Changing a minibinder against a DUF2262 domain-containing protein

The starting design is a 92-residue minibinder that lays its second helix across the strands of its target, a DUF2262 domain-containing protein. All structures and binding effects described here are computed, not measured.

Target: MKTITSNDLKNNQATILFNENPLTLVLEPDGEPLENTLKLTNSLIPRLNEMDGKAKKYLAKECLDTYNNKIRGEDKARLDLHSFENQLVLDEISFVGDDFMLFFYKGILEDFTWMASSSDGENFDEFDILT

Starting binder: MKKVKDYTFEELVELIDKAEYGLKQGEKGDFYKYFYTASRIITNKKGIDFTDFLSDEEFLLRLKNPEEKEKLTYKIIDKMKEYAEELKDEFN

The predicted pose of the binder on its target:
């Protein structure tokens, strides 16, 4: 897997293929040199399959009950952990500064985005649900 | 970035203020970093999760109504300030 350089970026963004889908990488240096944000990005790319799996499991753990009991209403099927995970598709990752990243997922419901964030590069520790 | 247990009360208040400023300026990177870091500190110490900052009705309204999204995000920031004060004595 090739390293992403500043020359690969347009407006601090690049698009790669992940599991045959486009994945947008967004770099937001947030007062750091761009090189530091690139280093974070490049450290993640070889581990992308691992981190995708972790993020999906985290989102299912944190969001399944909210989906089933509050969001889906009566006109959508209930899901279990496995089916929730399997319907998530990684759409974008934002890399902020030199240590913070946000994974944005589509799926399950049209127009919804499921976000998981990591502050240590290993574990996801916060989520949001966005439209 | 620090571990949750290593933040002081004053640092949490600063994160919340920076998140509010970033939201007003439309600076997504600044907002996301400060907002979700503040959320993690508070939710960890209170044993709650992010969806507990709003009522169920408000949570759904924030998701479904663009005109309400920003207003309710500011309400979350206000709740963070309130919870920070409640937690003040639990900081080092």
């Amino acid at each position: 897997m090739k390293t992403i350089t500043s020359n690969d970026l347009k407006n601090n963004q690049a698009t790669i293929l992940f599991n045959e889908n486009p994945l947008t990488l967004v770099l937001e240096p947030d007062g750091e040199p761009l090189e530091n944000t690139l280093k974070l990005t490049n450290s993640l790319i070889p581990r992308l399959n691992e981190m995708d799996g972790k993020a999906k499991k985290y989102l299912a753990k944190e969001c399944l009950d909210t989906y089933n009991n509050k969001i889906r209403g009566e006109d959508k099927a209930r899901l279990d952990l496995h089916s929730f995970e399997n319907q998530l598709v990684l759409d974008e990752i934002s890399f902020v500064g030199d240590d913070f990243m946000l994974f944005f997922y589509k799926g399950i419901l049209e127009d919804f985005t499921w976000m998981a964030s990591s502050s240590d590069g290993e574990n996801f520790d916060e989520f949001d649900i966005l439209t | 970035m620090k571990k949750v247990k290593d933040y002081t009360f004053e640092e949490l208040v600063e994160l919340i203020d920076k998140a509010e400023y970033g939201l007003k300026q439309g600076e997504k990177g600044d907002f996301y970093k400060y907002f979700y870091t503040a959320s993690r500190i508070i939710t960890n110490k209170k044993g709650i999760d992010f969806t507990d900052f709003l009522s169920d009705e408000e949570f759904l309204l924030r998701l479904k109504n663009p005109e309400e999204k920003e207003k309710l995000t500011y309400k979350i920031i206000d709740k963070m300030k309130e919870y920070a004060e409640e937690l003040k004595d639990e900081f080092n």

On that helix, binder Y32 and Y36 rest against target L102, while binder K33 and R40 form salt bridges with target D30 and D125. The third helix reaches target T66, K70 and I71 and the end of the target chain. Each step is made on the reference, the best design so far, and compared with it.

Step 1 is F50Y/L63S, which ranks about level with the reference for predicted binding. Binder Y50 trades packing on target F127 for a hydrogen bond to target D128. In helix 3, S63 gives up most of leucine's hydrophobic contacts but hydrogen bonds to the backbone of target I129. The new bonds may offset the lost packing. Neither change is kept.

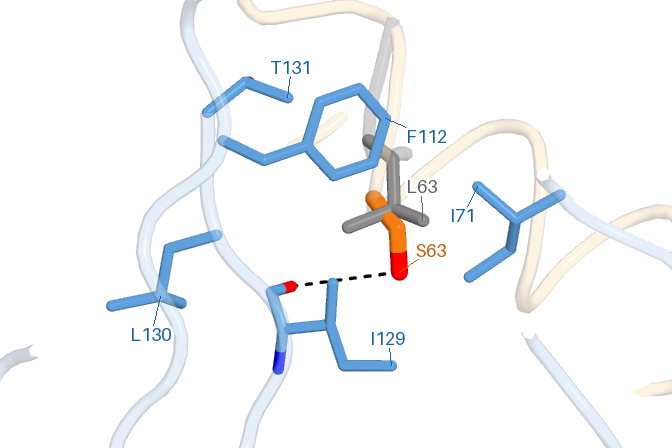
L63S near target I71, F112 and I129, with the old side chain gray, the new one orange and target residues blue. Each close-up shows one of several predicted models, with close polar atoms joined by dashes; some don't hold up in repeat predictions, and the text doesn't count them.

Step 2 compares F59Y with the reference, and the computed result is roughly equivalent. The helix 3 phenylalanine lies against target T66 and I71, whereas tyrosine only grazes target T66, F127 and I129. A new hydrogen bond from binder Y34 to target D30 may compensate. F59 stays.

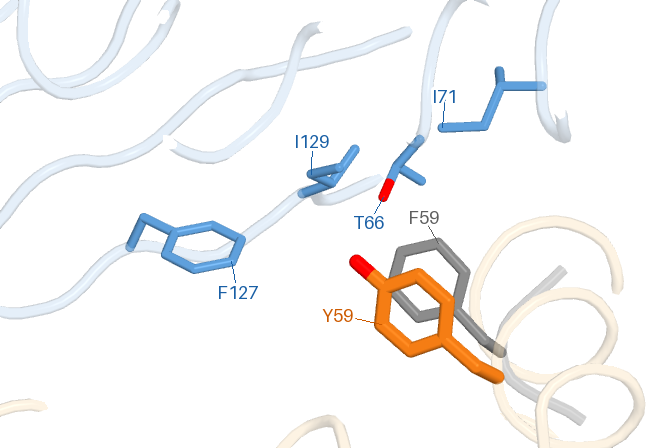
F59Y with target T66, I71, F127 and I129.

For step 3, L63D/K69Y, the predicted binding outlook is negative. Binder L63 had sat among hydrophobic side chains, and K69 in helix 4 had just brushed target T131. The variant cannot be placed reliably on the target. Burying a charge at 63 could be costly, but the two effects cannot be separated, and both changes are dropped.

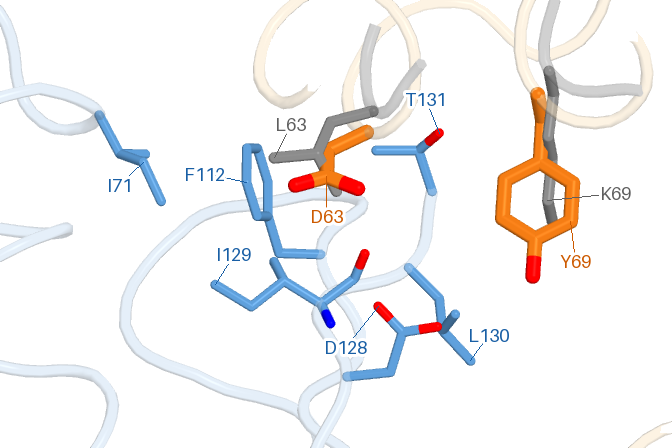
L63D/K69Y with target I71, F112 and D128 through T131.

In step 4 the binder carries K33R/R62M and is predicted to underperform the reference. The original residues form salt bridges with target D30 and D128, respectively. Methionine cannot make such a bridge, though without a dependable model of the complex either change could be responsible. The reference stands.

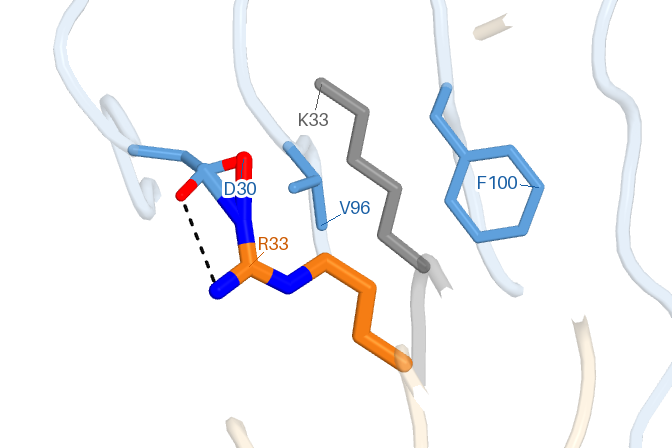
K33R with target D30, V96 and F100.

Step 5, D49R/T51V, ranks about equal to the reference in modelled binding. In this binder loop, R49 removes a negative charge near target E62 but finds no lasting partner, and V51 touches target F127 as threonine did. That repulsion appears to matter little, and the pair is not retained.

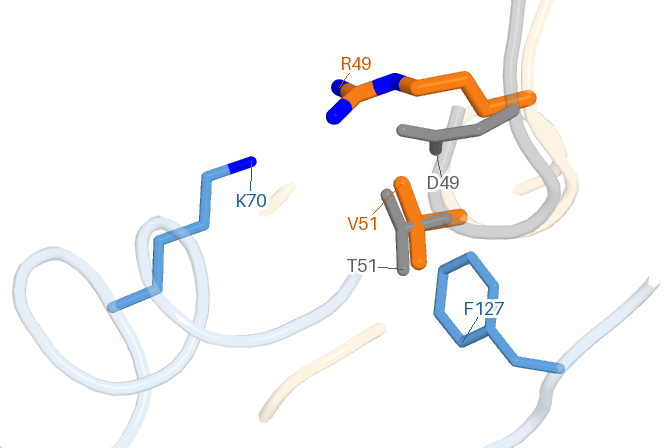
D49R/T51V with target K70 and F127.

Step 6 sets G29Y/R40N against the reference, and the prediction is better. Binder G29 offered only a backbone hydrogen bond to target E28; tyrosine covers target V26, E28 and S94 and hydrogen bonds to target E92. Further along helix 2, N40 still touches target D125 but loses arginine's salt bridge and hydrogen bonds. The added packing plausibly outweighs that loss, although neither change is tested alone. Both enter the reference.

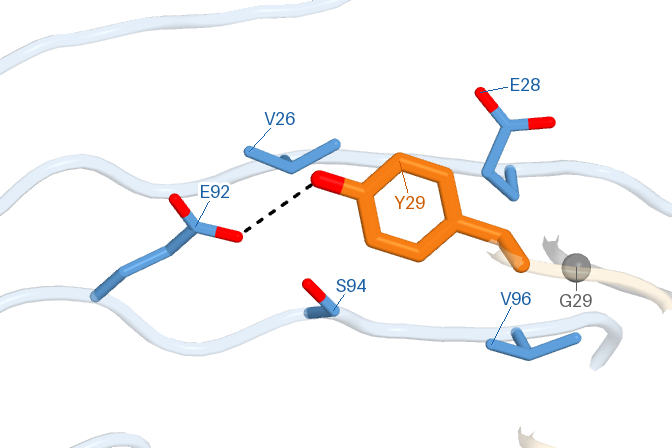
G29Y with target V26, E28, E92 and S94.

With L63I in step 7, the expected effect on binding is neutral. Isoleucine exchanges contact with target I71 for target F112, keeping the packing on target I129 and the backbone hydrogen bond to target T131. One hydrophobic contact seems to substitute for another, and the reference is unchanged.

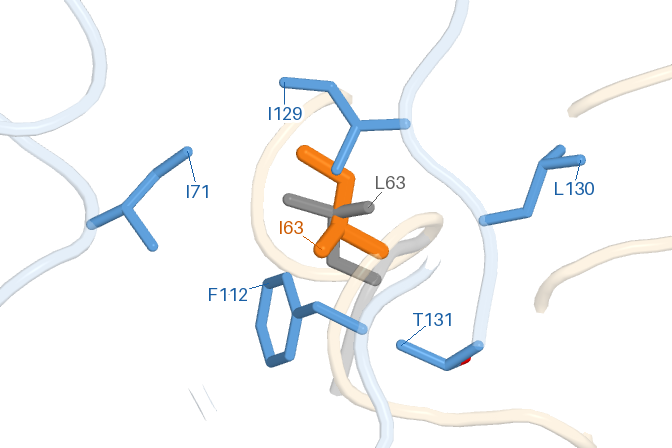
L63I with target I71, F112, I129 and T131.

The step 8 binder, carrying F50M/L63Y, falls short of the reference in predicted binding. Binder M50 loses the aromatic ring's hold on target F127 and D128. Binder Y63 still meets target I129 but loses target I71 and the bond to target T131. Either loss could explain the result, and neither change is kept.

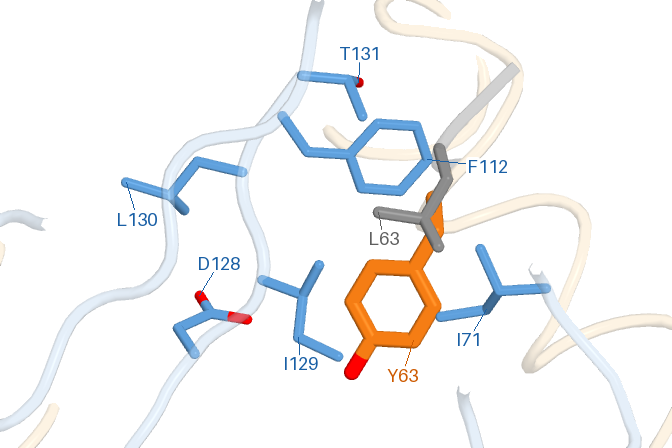
L63Y with target I71, F112, I129 and T131.

Step 9, L63I/K69R, ranks above the reference for predicted binding. Binder I63 behaves as in step 7. Where K69 hardly reached target T131, R69 forms a salt bridge with target D128 and a hydrogen bond to the backbone of target I129. Since L63I alone was neutral, the gain probably comes from arginine, whose broad charged tip can engage both partners. The pair is carried forward.

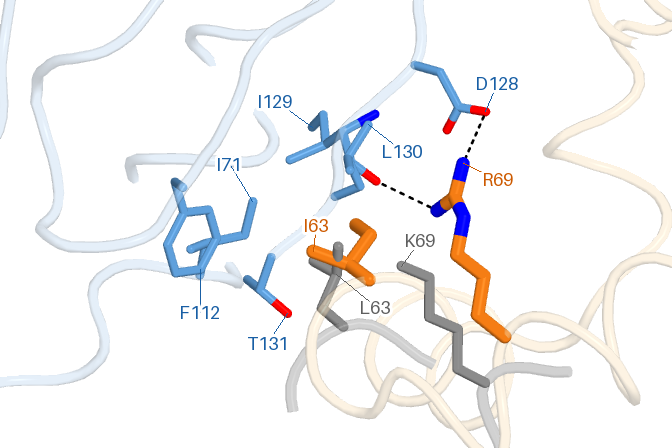
L63I/K69R with target F112, D128, I129 and T131.

Step 10 tests Y29N against the reference, and computed binding is worse. Asparagine touches only target E28, giving up target V26, S94 and F104 and the hydrogen bond to target E92. This single change suggests that reach across the strands matters here. Y29 stays.

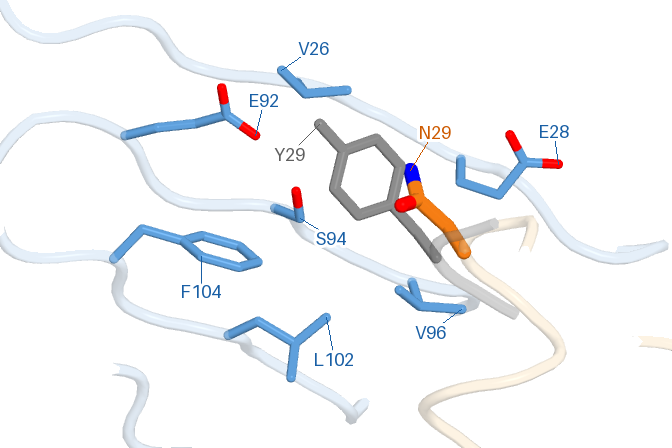
Y29N with target V26, E28, E92, S94 and F104.

For step 11, D30H/I63R, the modelled outlook is strongly negative. Binder D30 had lain near the like-charged target D30, and binder I63 against target F112 and I129. No trustworthy bound arrangement emerges, so a mismatch between arginine and that hydrophobic patch is only one possible cause. Both changes are discarded.

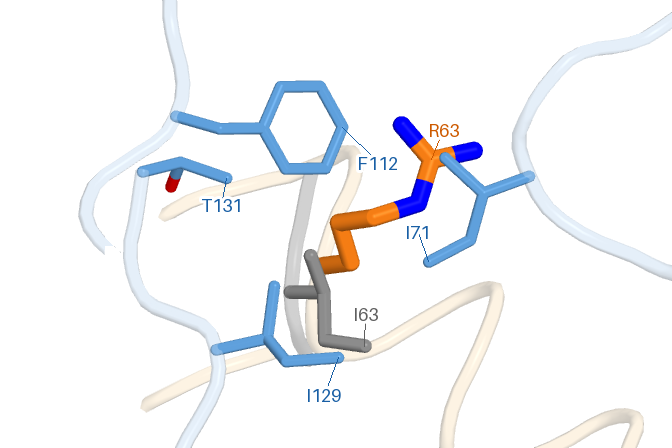
I63R with target I71, F112, I129 and T131.

In step 12 the binder carries I63M/N65S and is expected to bind less well than the reference. Binder M63 shifts from target F112 to target I71 while holding target I129. Loop residue 65, previously without a stable contact, now skims target T131. These modest differences do not clearly explain the decline. The reference stands.

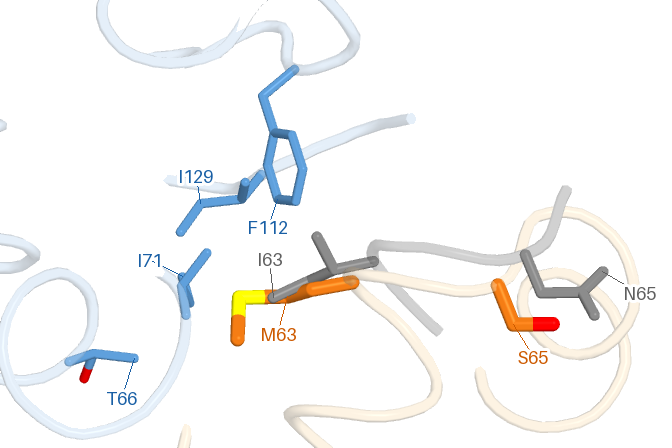
I63M/N65S with target T66, I71, F112 and I129.

Step 13, G22F, ranks far above the reference for predicted binding. Neither residue at this helix 1 position makes a steady target contact, so direct contacts do not explain the gain. Glycine tends to destabilize helices, and phenylalanine may steady the binder's own fold. F22 joins the reference.

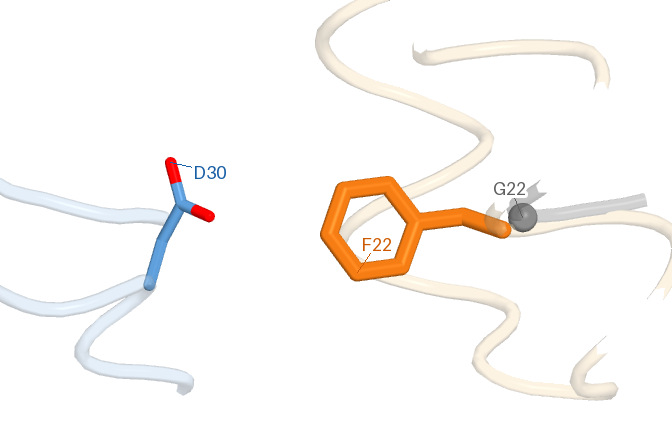
G22F with target D30.

Step 14 compares D52E with the reference, and the prediction is about the same. This binder loop position keeps its charge and has no persistent target contact before or after, which fits a neutral result. D52 stays.

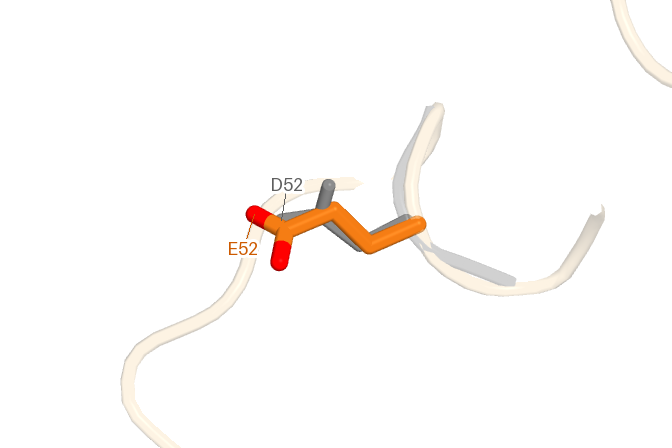
D52E, with no target residue close enough to draw.

For step 15, Y29E/T51S, the computed outlook is neutral. Binder E29 still lies on target V26 and E28, but loses tyrosine's hydrogen bond and sits near the like charges of target E28 and E92. Binder S51 lets go of target F127. Retaining target V26, which asparagine did not, may help, as may a new bond from binder K64 to the backbone of target K70. Neither change is adopted.

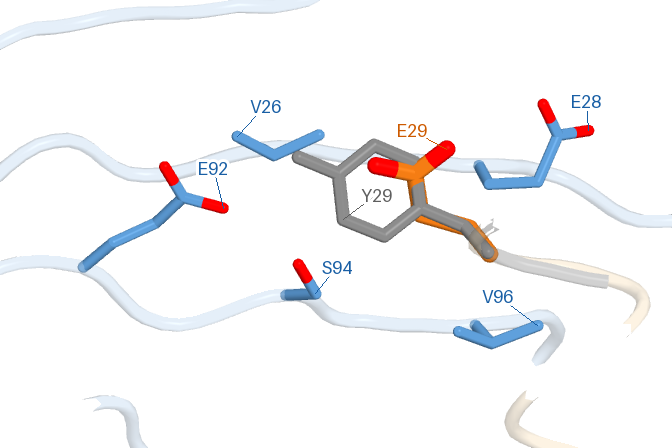
Y29E with target V26, E28, E92 and S94.

The step 16 binder, carrying K33H/I63L, is predicted to fall far behind the reference. Binder H33 still packs against target V96 and F100, but its link to target D30 goes from a salt bridge to a hydrogen bond. Binder L63 swaps target F112 for target I71. Leucine and isoleucine were comparable in an earlier background, so the lost charge is the likelier cause. Both changes are dropped.

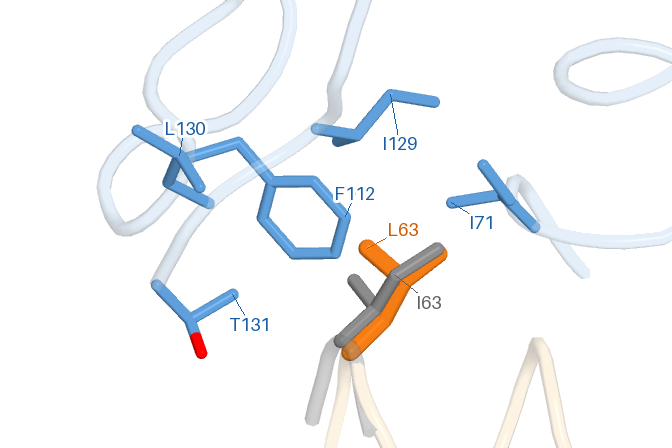
I63L with target I71, F112, I129 and T131.

Step 17, Y29G/K33R, ranks far below the reference in modelled binding. Glycine removes the tyrosine's packing and its bond to target E92. Binder R33 preserves lysine's contacts and adds a salt bridge to target D99, so an extra charge pair does not guarantee a gain. The reference stands.

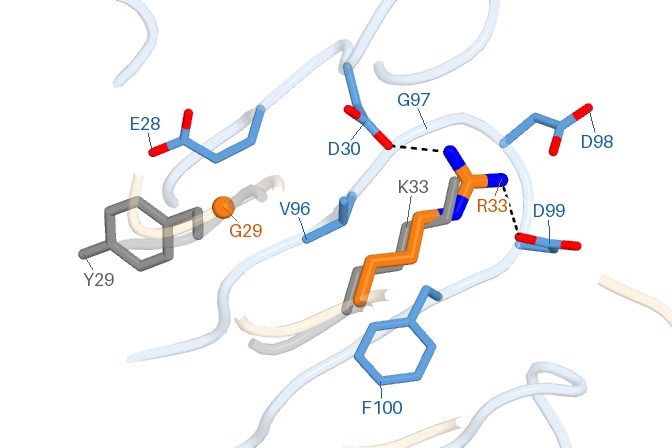
Y29G/K33R with target E28, D30, V96, D99 and F100.

Step 18 sets Y29A/K33R against the reference, and the prediction is far worse. Alanine retains only target E28 of tyrosine's partners, while arginine bridges to target D98 and D99 as well as D30. Lost packing at binder position 29 probably contributes, but arginine is never tested alone and may carry its own cost. Neither is kept.

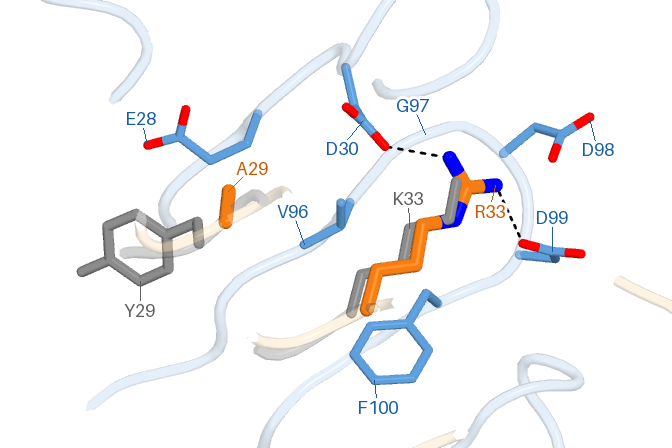
Y29A/K33R with target E28, D30, D98, D99 and F100.

For step 19, M1E/N40A, the predicted outlook is positive. At the binder's tip, E1 gives up methionine's contacts with target D99 and S119 and only brushes target D120. Binder A40 touches target D125 as asparagine did. Elsewhere, binder K3 gains a salt bridge to target D120 and binder Y32 gains target F100 and M115, while binder F50 and T51 leave target F127. The benefit may lie in this resettling, which cannot be assigned to either change. Both are kept.

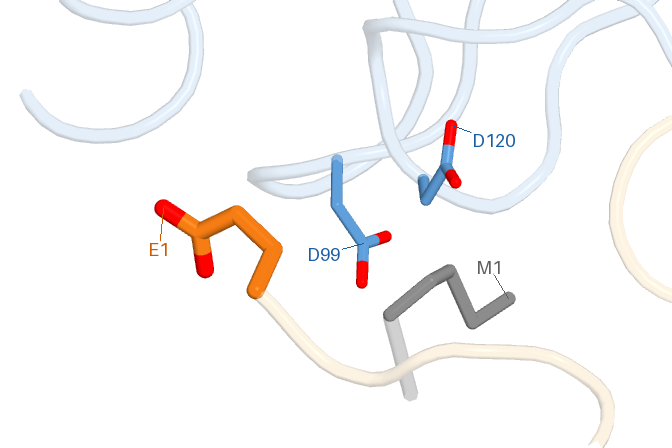
M1E with target D99 and D120, the old binder laid onto the new pose.

The best design overall combines M1E/G22F/G29Y/R40A/L63I/K69R. Its predicted binding is far better than the start's, and its interface is modelled with confidence.

Final binder: EKKVKDYTFEELVELIDKAEYFLKQGEKYDFYKYFYTASAIITNKKGIDFTDFLSDEEFLLRIKNPEEREKLTYKIIDKMKEYAEELKDEFN

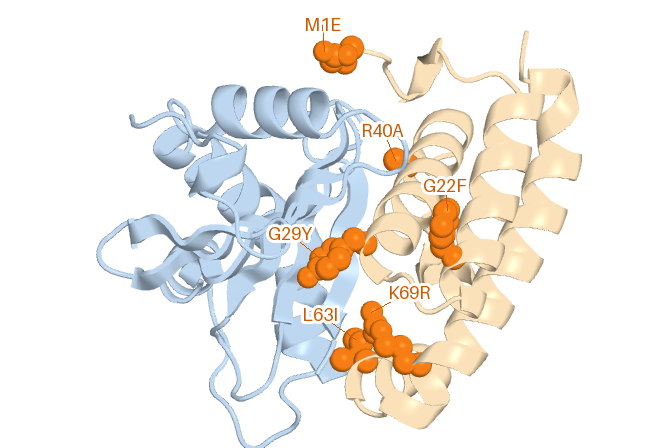
The whole final complex, target pale blue and binder pale orange, with side chains that differ from the start as orange spheres.

For this target, the predictions favor aromatic side chains along binder helix 2: Y29 reaching target V26 and E92, and Y32 and Y36 covering target F100, L102 and M115. They also favor well-placed positive charges, with binder K33 at target D30, binder R62 and R69 at target D128, and binder K3 at target D120. Isoleucine at binder position 63 suits target F112 and I129, a small residue suffices at binder position 40, and phenylalanine is strongly preferred to glycine at binder position 22 despite having no steady target contact.

The predictions disfavor short side chains at binder position 29, although the longer glutamate is tolerated in one pairing. They also argue against replacing binder K33 or putting aspartate, arginine, tyrosine or methionine at binder position 63, with the caution that each of these was tested only alongside another change.